# Editing an antibody Fv against a DUF1508 domain

A glutamate projects from a helix of the target, a DUF1508 domain-containing protein from Desulfurococcales, and meets two arginines and a tyrosine of the starting antibody Fv. Beside it lie a hydrophobic patch and the edge of a strand. All structures and changes in binding described here are computed, not measured.

Target sequence: MSSKIELELIEEYVYAGERRFRFRIKGTNIILNVEAEDVESGLKKAVDMIRKLKIIERLKELKSQ

Starting Fv: VH: QVQLVQSGAEVKKPGSSVKVSCKASGGTFRDLRISWVRQAPGQGLEWMGWIRVSSGKTNYAQKFQGRVIITADESSNTAYMELNSLKSEDTAVYYCAKIKIEEKRGDSFQIYYWIDIWGQGTMVTVSS VL: DIVLTQTPLSLPVSLGDQASISCRSSQSLDDIGGTNVLHWYLQKPGQSPKLLIYKVSNRASGVPDRFSGSGSGTDFTLKISRVEAEDLGVYFCSQQELASPVTFGAGTKLELK

In silico complex, binder last:
Amino acid sequence: MSSKIELELIEEYVYAGERRFRFRIKGTNIILNVEAEDVESGLKKAVDMIRKLKIIERLKELKSQ
Amino acid sequence: QVQLVQSGAEVKKPGSSVKVSCKASGGTFRDLRISWVRQAPGQGLEWMGWIRVSSGKTNYAQKFQGRVIITADESSNTAYMELNSLKSEDTAVYYCAKIKIEEKRGDSFQIYYWIDIWGQGTMVTVSS
Amino acid sequence: DIVLTQTPLSLPVSLGDQASISCRSSQSLDDIGGTNVLHWYLQKPGQSPKLLIYKVSNRASGVPDRFSGSGSGTDFTLKISRVEAEDLGVYFCSQQELASPVTFGAGTKLELK
């Protein structure tokens, strides 16, 4: 079984003059909404958020004695 | 088919700067993303940074931040890498290289990158 | 930063031998959003590097089928089923991503015994 996290690009839109992108973590109800100038930059922000969350989860595991 | 042709070899003194050119042909220059990679004699490959020609946006390796400037000139279809404050440790062959981008928009959104075309290399020798 | 560790660093062979080169990454590749995977380059003596294998297992144009790539997660392998003289040189693994530095393994020199 792969541990790969896949993203779906759900929506690309403009809100209050900002371009925004919605990525869903495939197989979950988690949606990452980011502001970016293009979809490539949006994906970078989404991936960074996911990596940061995994780091936070790992830090919580290490703190549990 | 994109081709990358680099400027000729250079001999430099410590403390000076070098600017290597990389002329692209056989494609649409503004669509390119150009990476710079160096190789010291007998050593491996070391990534320096890249530029997206269309926007001028750059990304530099932390080791070279503050010393490297990567630019592109659409009028001449030429990318440049400038390295300042040269030291003897900067003696290397400098390569420009084209980044291939593969984007897939399906059930899963995917973007992958790899270098597909390399320039011939430019030897830069830094000696007293 | 992702560190790529190649083994062996030197691989002496006879022509016709099978060769196998390992690349291990410090963290799992292609684990989030399909943004980094492993690639292989060959630098023949006196030449610039050239693309050999992209996205783990895909041969670049003109690369003979005696070259194969495999692996997942942190462990990747390049195999040459029957080494020929034109296969000699230094092999590098690499990964690239928007958010991470581009990194290379230290190289494996394939050379005659």

Numbering runs sequentially along each chain. Binder residues are marked VH or VL, and unmarked residues belong to the target. Each mutant is made from, and compared with, the incumbent, the best design so far.

## VH R33L and VH Y113P

The VH R33L, VH Y113P mutant is predicted to bind far worse than the incumbent. VH Arg33 in CDR-H1 forms a salt bridge with Glu40, the helix glutamate, while VH Tyr113 in CDR-H3 hydrogen-bonds to it and packs against it. Neither leucine nor proline offers a polar side chain, and proline may also distort the loop. No reliable bound arrangement emerges.

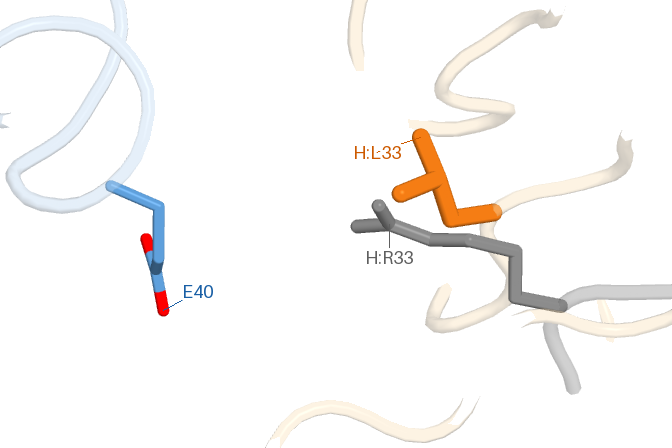
VH R33L beside Glu40, with the old side chain gray, the new one orange and the target's residues blue. Here and below, any dashes link polar atoms that lie close in one sampled model; the text goes by what most predictions agree on, which may be fewer bonds.

## VH D31N and VH Y113E

The predicted effect of VH D31N with VH Y113E is an improvement in binding. VH position 31, in CDR-H1, makes no lasting contact before or after. VH Glu113 gives up the tyrosine's contacts and places a negative charge near Glu40, which does not explain a gain. The benefit may be indirect, since VH Phe109 now packs against Phe23 and VL Ser100 hydrogen-bonds to Lys44. This mutant becomes the incumbent.

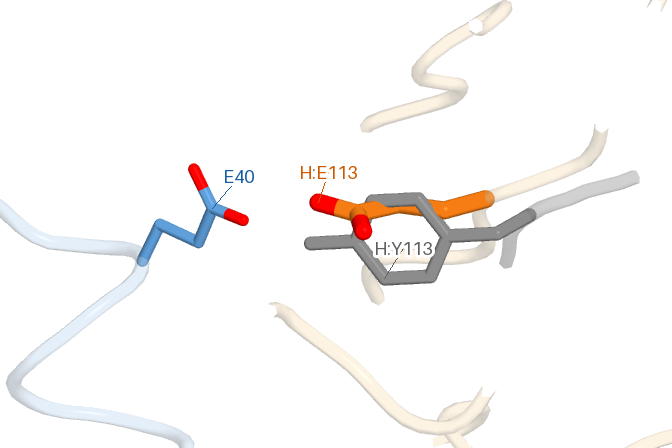
VH Y113E beside Glu40.

## VH K57R and VL D31N

With VH K57R and VL D31N in place, the target is expected to be engaged far less well. In CDR-H2, VH Arg57 keeps the lysine's salt bridge with Glu37 and adds a hydrogen bond to Ser41. In CDR-L1, however, neutral VL Asn31 only grazes Lys4, with which the aspartate pairs. VH Ser108 also loses its hydrogen bonds to Glu6 and Lys26. These losses plausibly outweigh the added bond.

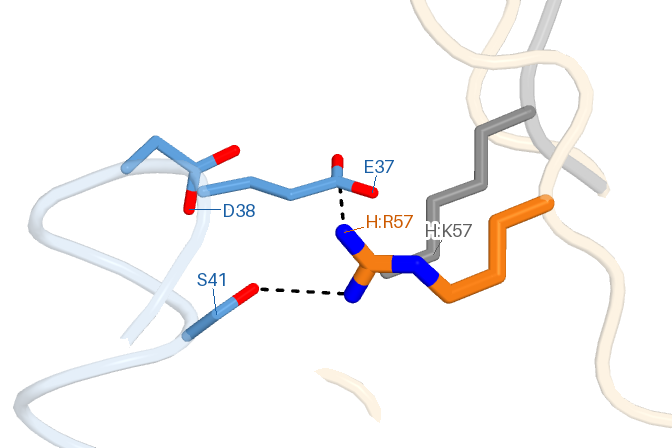
VH K57R with Glu37, Asp38 and Ser41.

## VL D30L and VL G33A

The VL D30L, VL G33A mutant falls far below the incumbent in predicted binding. In the incumbent's CDR-L1, VL Asp30 pairs with Arg51 and VL Gly33 makes a backbone hydrogen bond with Ile5. Leucine removes the charge, and even alanine's methyl group may crowd the close backbone approach. The mutant cannot be placed on the target with confidence.

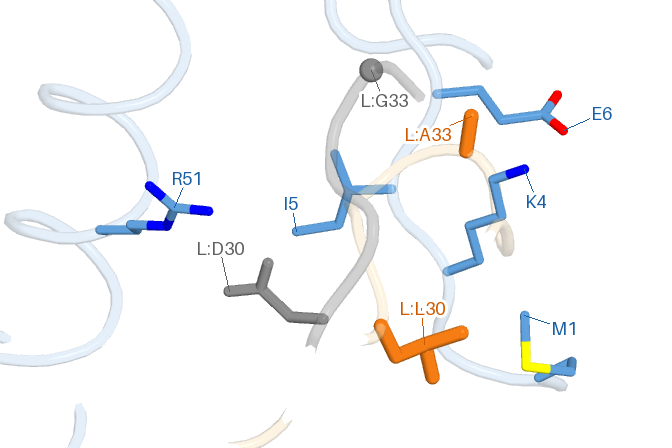
VL D30L and VL G33A laid onto the earlier design's pose, with Met1, Lys4, Ile5, Glu6 and Arg51.

## VH F109A and VL G33Q

The computed effect of VH F109A with VL G33Q is a large reduction in binding. VH Phe109, in CDR-H3, bonds backbone to backbone with Leu7 and rests against Leu9, Phe23, Val39 and Leu43. Alanine is too small to cover this patch, while glutamine adds bulk where VL Gly33 meets Ile5. Either edit could explain why no dependable complex is found.

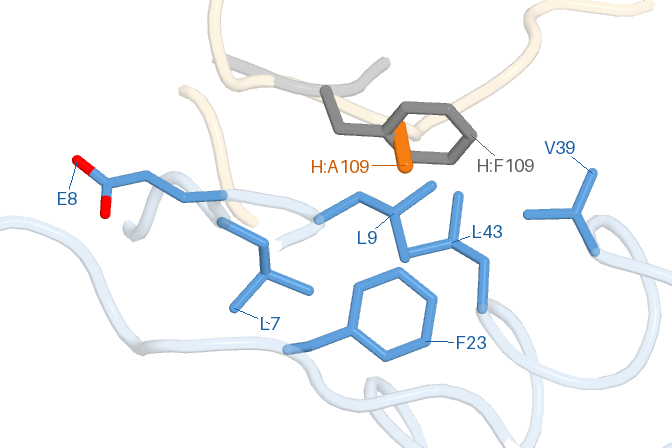
VH F109A laid onto the earlier design's pose, with Leu7, Glu8, Leu9, Phe23, Val39 and Leu43.

## VH R105L and VL L98R

With VH R105L and VL L98R, predicted engagement is much poorer. VH Arg105 in CDR-H3 forms a salt bridge with Glu12, and VL Leu98 in CDR-L3 packs against Glu40, Leu43 and Lys44. The edits remove that ion pair and would put a positive charge near Lys44, both probably unfavorable. The binding mode becomes uncertain.

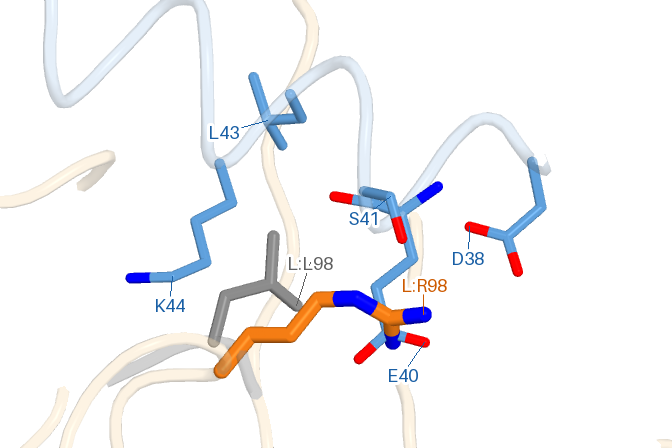
VL L98R laid onto the earlier design's pose, with Asp38, Glu40, Ser41, Leu43 and Lys44.

## VH I111L and VL S100Y

The VH I111L, VL S100Y mutant is predicted to underperform the incumbent by a wide margin. VH Ile111 in CDR-H3 packs against Val39, Glu40 and Leu43, but leucine retains only Glu40, suggesting that branching matters here. In CDR-L3, VL Tyr100 leans on Lys44 where serine hydrogen-bonds to it. The bonds from VH Ser108 to Glu6 and Lys26 also disappear.

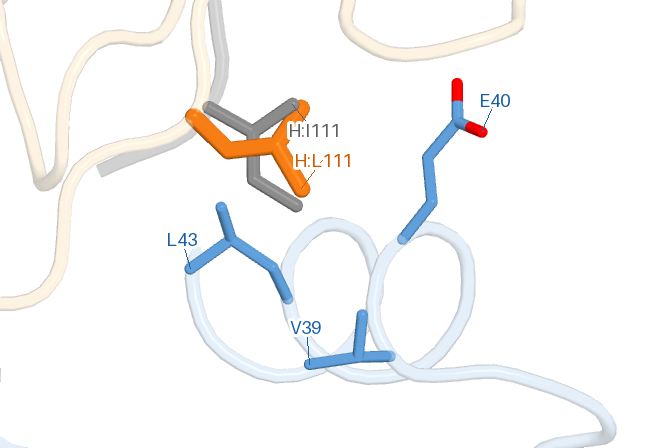
VH I111L with Val39, Glu40 and Leu43.

## VL T35I and VL A99G

Judged against the incumbent, VL T35I with VL A99G improves predicted binding. In CDR-L1, VL Thr35 packs against Leu43, whereas isoleucine also reaches Val47, a nonpolar match for this helix face. In CDR-L3, VL Ala99 only brushes Glu40 and Lys44, but glycine makes a backbone hydrogen bond to Glu40, perhaps by approaching more closely. Both edits are carried forward in the new incumbent.

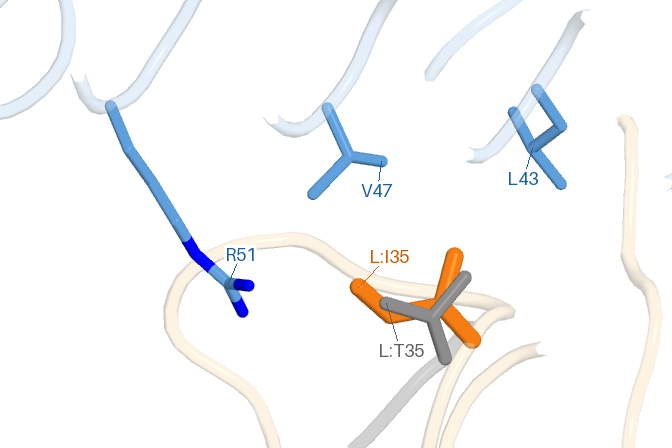
VL T35I with Leu43, Val47 and Arg51.

## VH E113Y and VL I35T

With the reversions VH E113Y and VL I35T, the target is predicted to be held far less well. VH Tyr113 regains its hydrogen bond and packing with Glu40, and VL Asp31 gains a salt bridge with Arg51. Yet VL Thr35 keeps Leu43 without reaching Val47, and VH Ile111 loses Val39. Hydrophobic coverage seems to matter more than these polar gains, although the two edits cannot be separated.

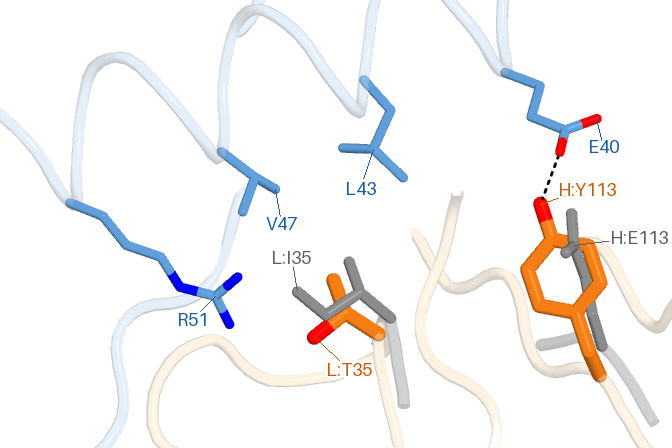
VL I35T and VH E113Y with Glu40, Leu43, Val47 and Arg51.

## VH K57G and VL E97G

The VH K57G, VL E97G mutant trails the incumbent badly in modelled binding. VH Lys57 now only skims Glu37 and Ser41, whereas VL Glu97 in CDR-L3 forms a salt bridge with Arg51. Neither glycine keeps a steady contact, and VL Ser100 loses its bond to Lys44. The CDR-L3 losses are the likelier cause, though added loop flexibility may contribute.

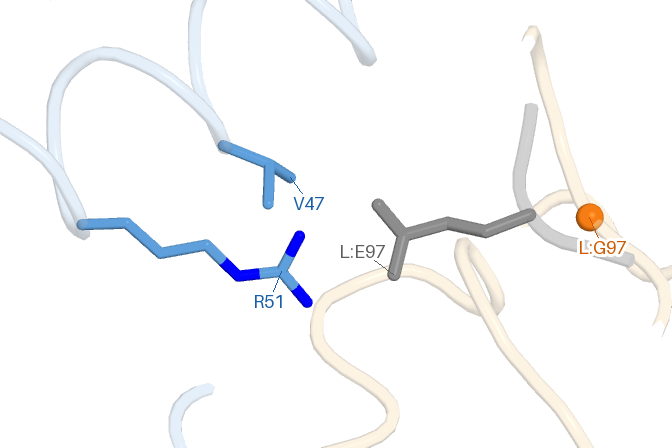
VL E97G with Val47 and Arg51.

## VL D30A and VL G33Y

The expected effect of VL D30A with VL G33Y is a steep drop in binding. In this incumbent VL Asp30 has only marginal contact with Lys4, so alanine removes little directly. Suspicion falls on the tyrosine ring, introduced where VL Gly33 bonds to the Ile5 backbone. No convincing bound structure results.

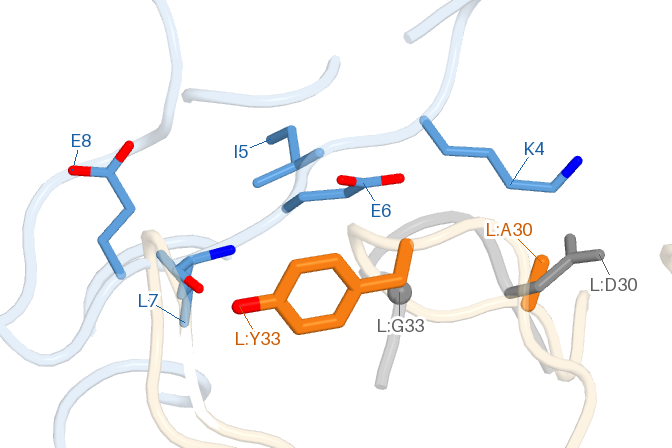
VL G33Y and VL D30A laid onto the earlier design's pose, with Lys4, Ile5, Glu6, Leu7 and Glu8.

## VL G33F and VL S100G

With VL G33F and VL S100G in place, computed engagement is far weaker. Glycine cannot supply the serine hydroxyl that suits Lys44, and phenylalanine puts a ring beside the backbone bond to Ile5. As with alanine, glutamine and tyrosine at VL position 33, the complex is left undefined. The position probably has no room for a side chain, though each replacement comes with another edit.

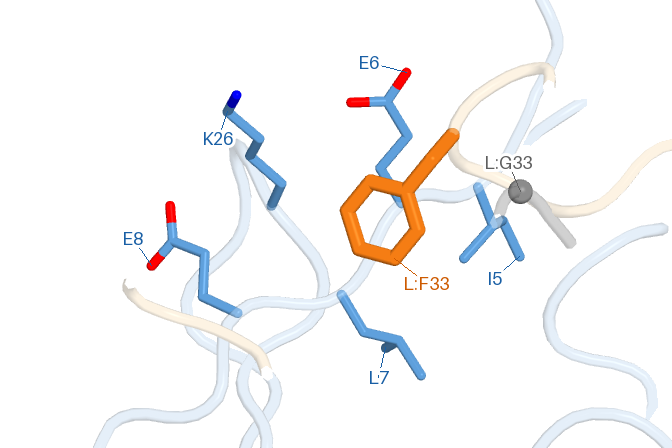
VL G33F laid onto the earlier design's pose, with Ile5, Glu6, Leu7, Glu8 and Lys26.

## VL I32A and VL L98V

The VL I32A, VL L98V mutant is predicted to fall well short of the incumbent. VL Ile32 in CDR-L1 packs against Val47, Ile50, Arg51 and Ile56, while alanine reaches only Ile50. VL Val98 contacts Glu40 instead of the leucine's partners, Leu43 and Lys44. VL Glu97 also comes near the like-charged Asp48, and VH Ser108 loses its bond to Lys26. The shorter side chains apparently leave the helix poorly covered.

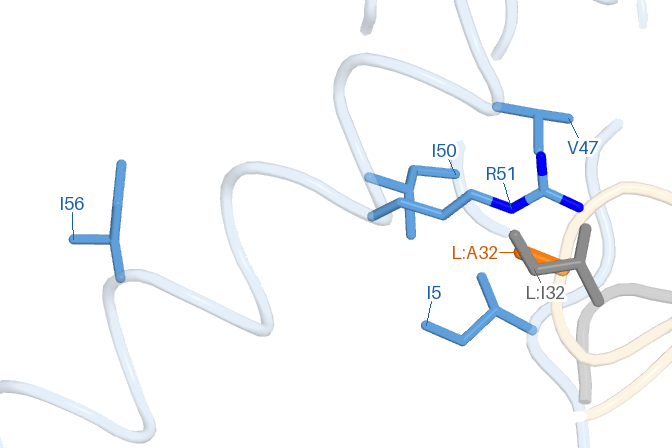
VL I32A with Ile5, Val47, Ile50, Arg51 and Ile56.

## VH F109M and VL G99L

The modelled effect of VH F109M with VL G99L is a large loss of binding. Methionine preserves the Leu7 backbone bond and the phenylalanine's packing, except against Glu8. VL Leu99 trades the backbone bond to Glu40 for packing against Lys44, Val47, Asp48 and Arg51. Its bulk may shift the Fv: VH Arg52 nears the like-charged Lys44, VH Arg105 meets Val39, VL Ile35 leaves Leu43, and VH Ser108 loses its bonds to Glu6 and Lys26.

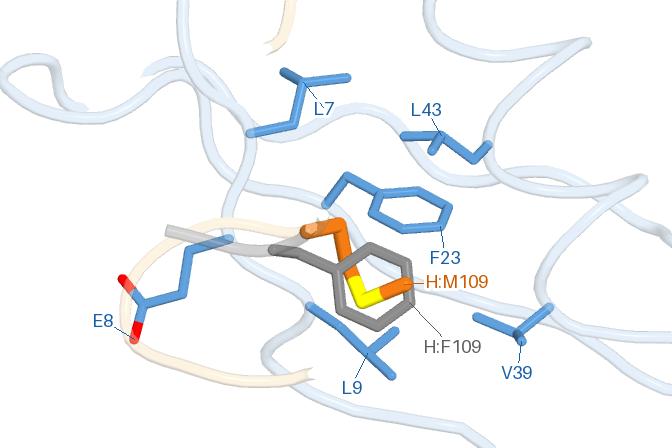
VH F109M with Leu7, Glu8, Leu9, Phe23, Val39 and Leu43.

## VH R33K and VH S108L

With VH R33K and VH S108L, the target is predicted to be engaged far worse. Lysine keeps the charge of VH Arg33 but may not reproduce its salt bridge with Glu40. In CDR-H3, leucine lacks the hydroxyl of VH Ser108, which hydrogen-bonds to Glu6 and Lys26 and packs against Glu6. No trustworthy placement is found, and either edit may be responsible.

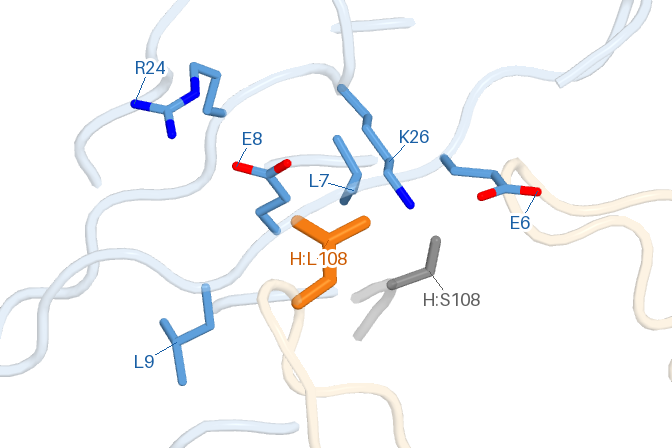
VH S108L laid onto the earlier design's pose, with Glu6, Leu7, Glu8, Leu9, Arg24 and Lys26.

## The resulting design

The best design overall carries VH D31N, VH Y113E, VL T35I and VL A99G. It is predicted to bind far better than the starting Fv, with moderate confidence in the modelled interface.

Final Fv: VH: QVQLVQSGAEVKKPGSSVKVSCKASGGTFRNLRISWVRQAPGQGLEWMGWIRVSSGKTNYAQKFQGRVIITADESSNTAYMELNSLKSEDTAVYYCAKIKIEEKRGDSFQIYEWIDIWGQGTMVTVSS VL: DIVLTQTPLSLPVSLGDQASISCRSSQSLDDIGGINVLHWYLQKPGQSPKLLIYKVSNRASGVPDRFSGSGSGTDFTLKISRVEAEDLGVYFCSQQELGSPVTFGAGTKLELK

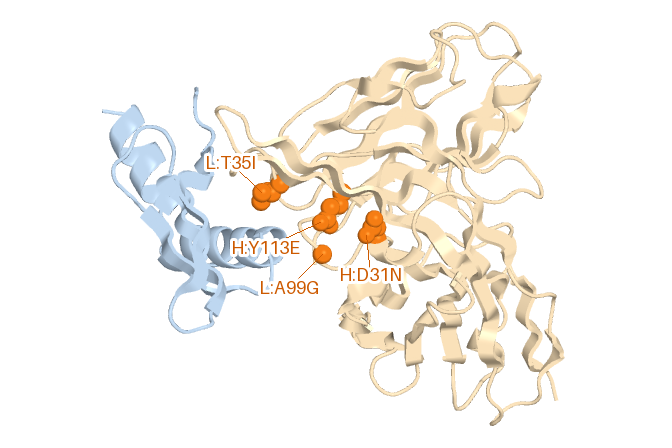
The final complex, with the target pale blue, the binder pale orange and the side chains that differ from the start as orange spheres.

## What the target asks of a binder

Because the edits come in pairs, preferences at single positions remain inferences. The predictions favor well-fitted hydrophobic side chains across the strand and helix: VH Phe109 on the patch around Leu9, Phe23, Val39 and Leu43, VH Ile111 beside it, and VL Ile32, VL Ile35 and VL Leu98 along the helix. They also favor backbone bonds from VH Phe109 to Leu7 and from VL Asp31 and VL Gly33 to Ile5, with glycine at VL position 99 to approach Glu40.

Around this core, the favored design matches charges: VH Arg33 and VH Arg52 with Glu40, the latter also with Asp38, VH Arg105 with Glu12, and VL Glu97 with Arg51. The exception, VH Glu113 near Glu40, is unexplained. Small hydroxyl side chains suit VH position 108, facing Glu6 and Lys26, and VL position 100, facing Lys44. The predictions argue against adding bulk at the glycines, shortening the hydrophobic anchors, stripping the salt bridges or bringing positive charge toward Lys44.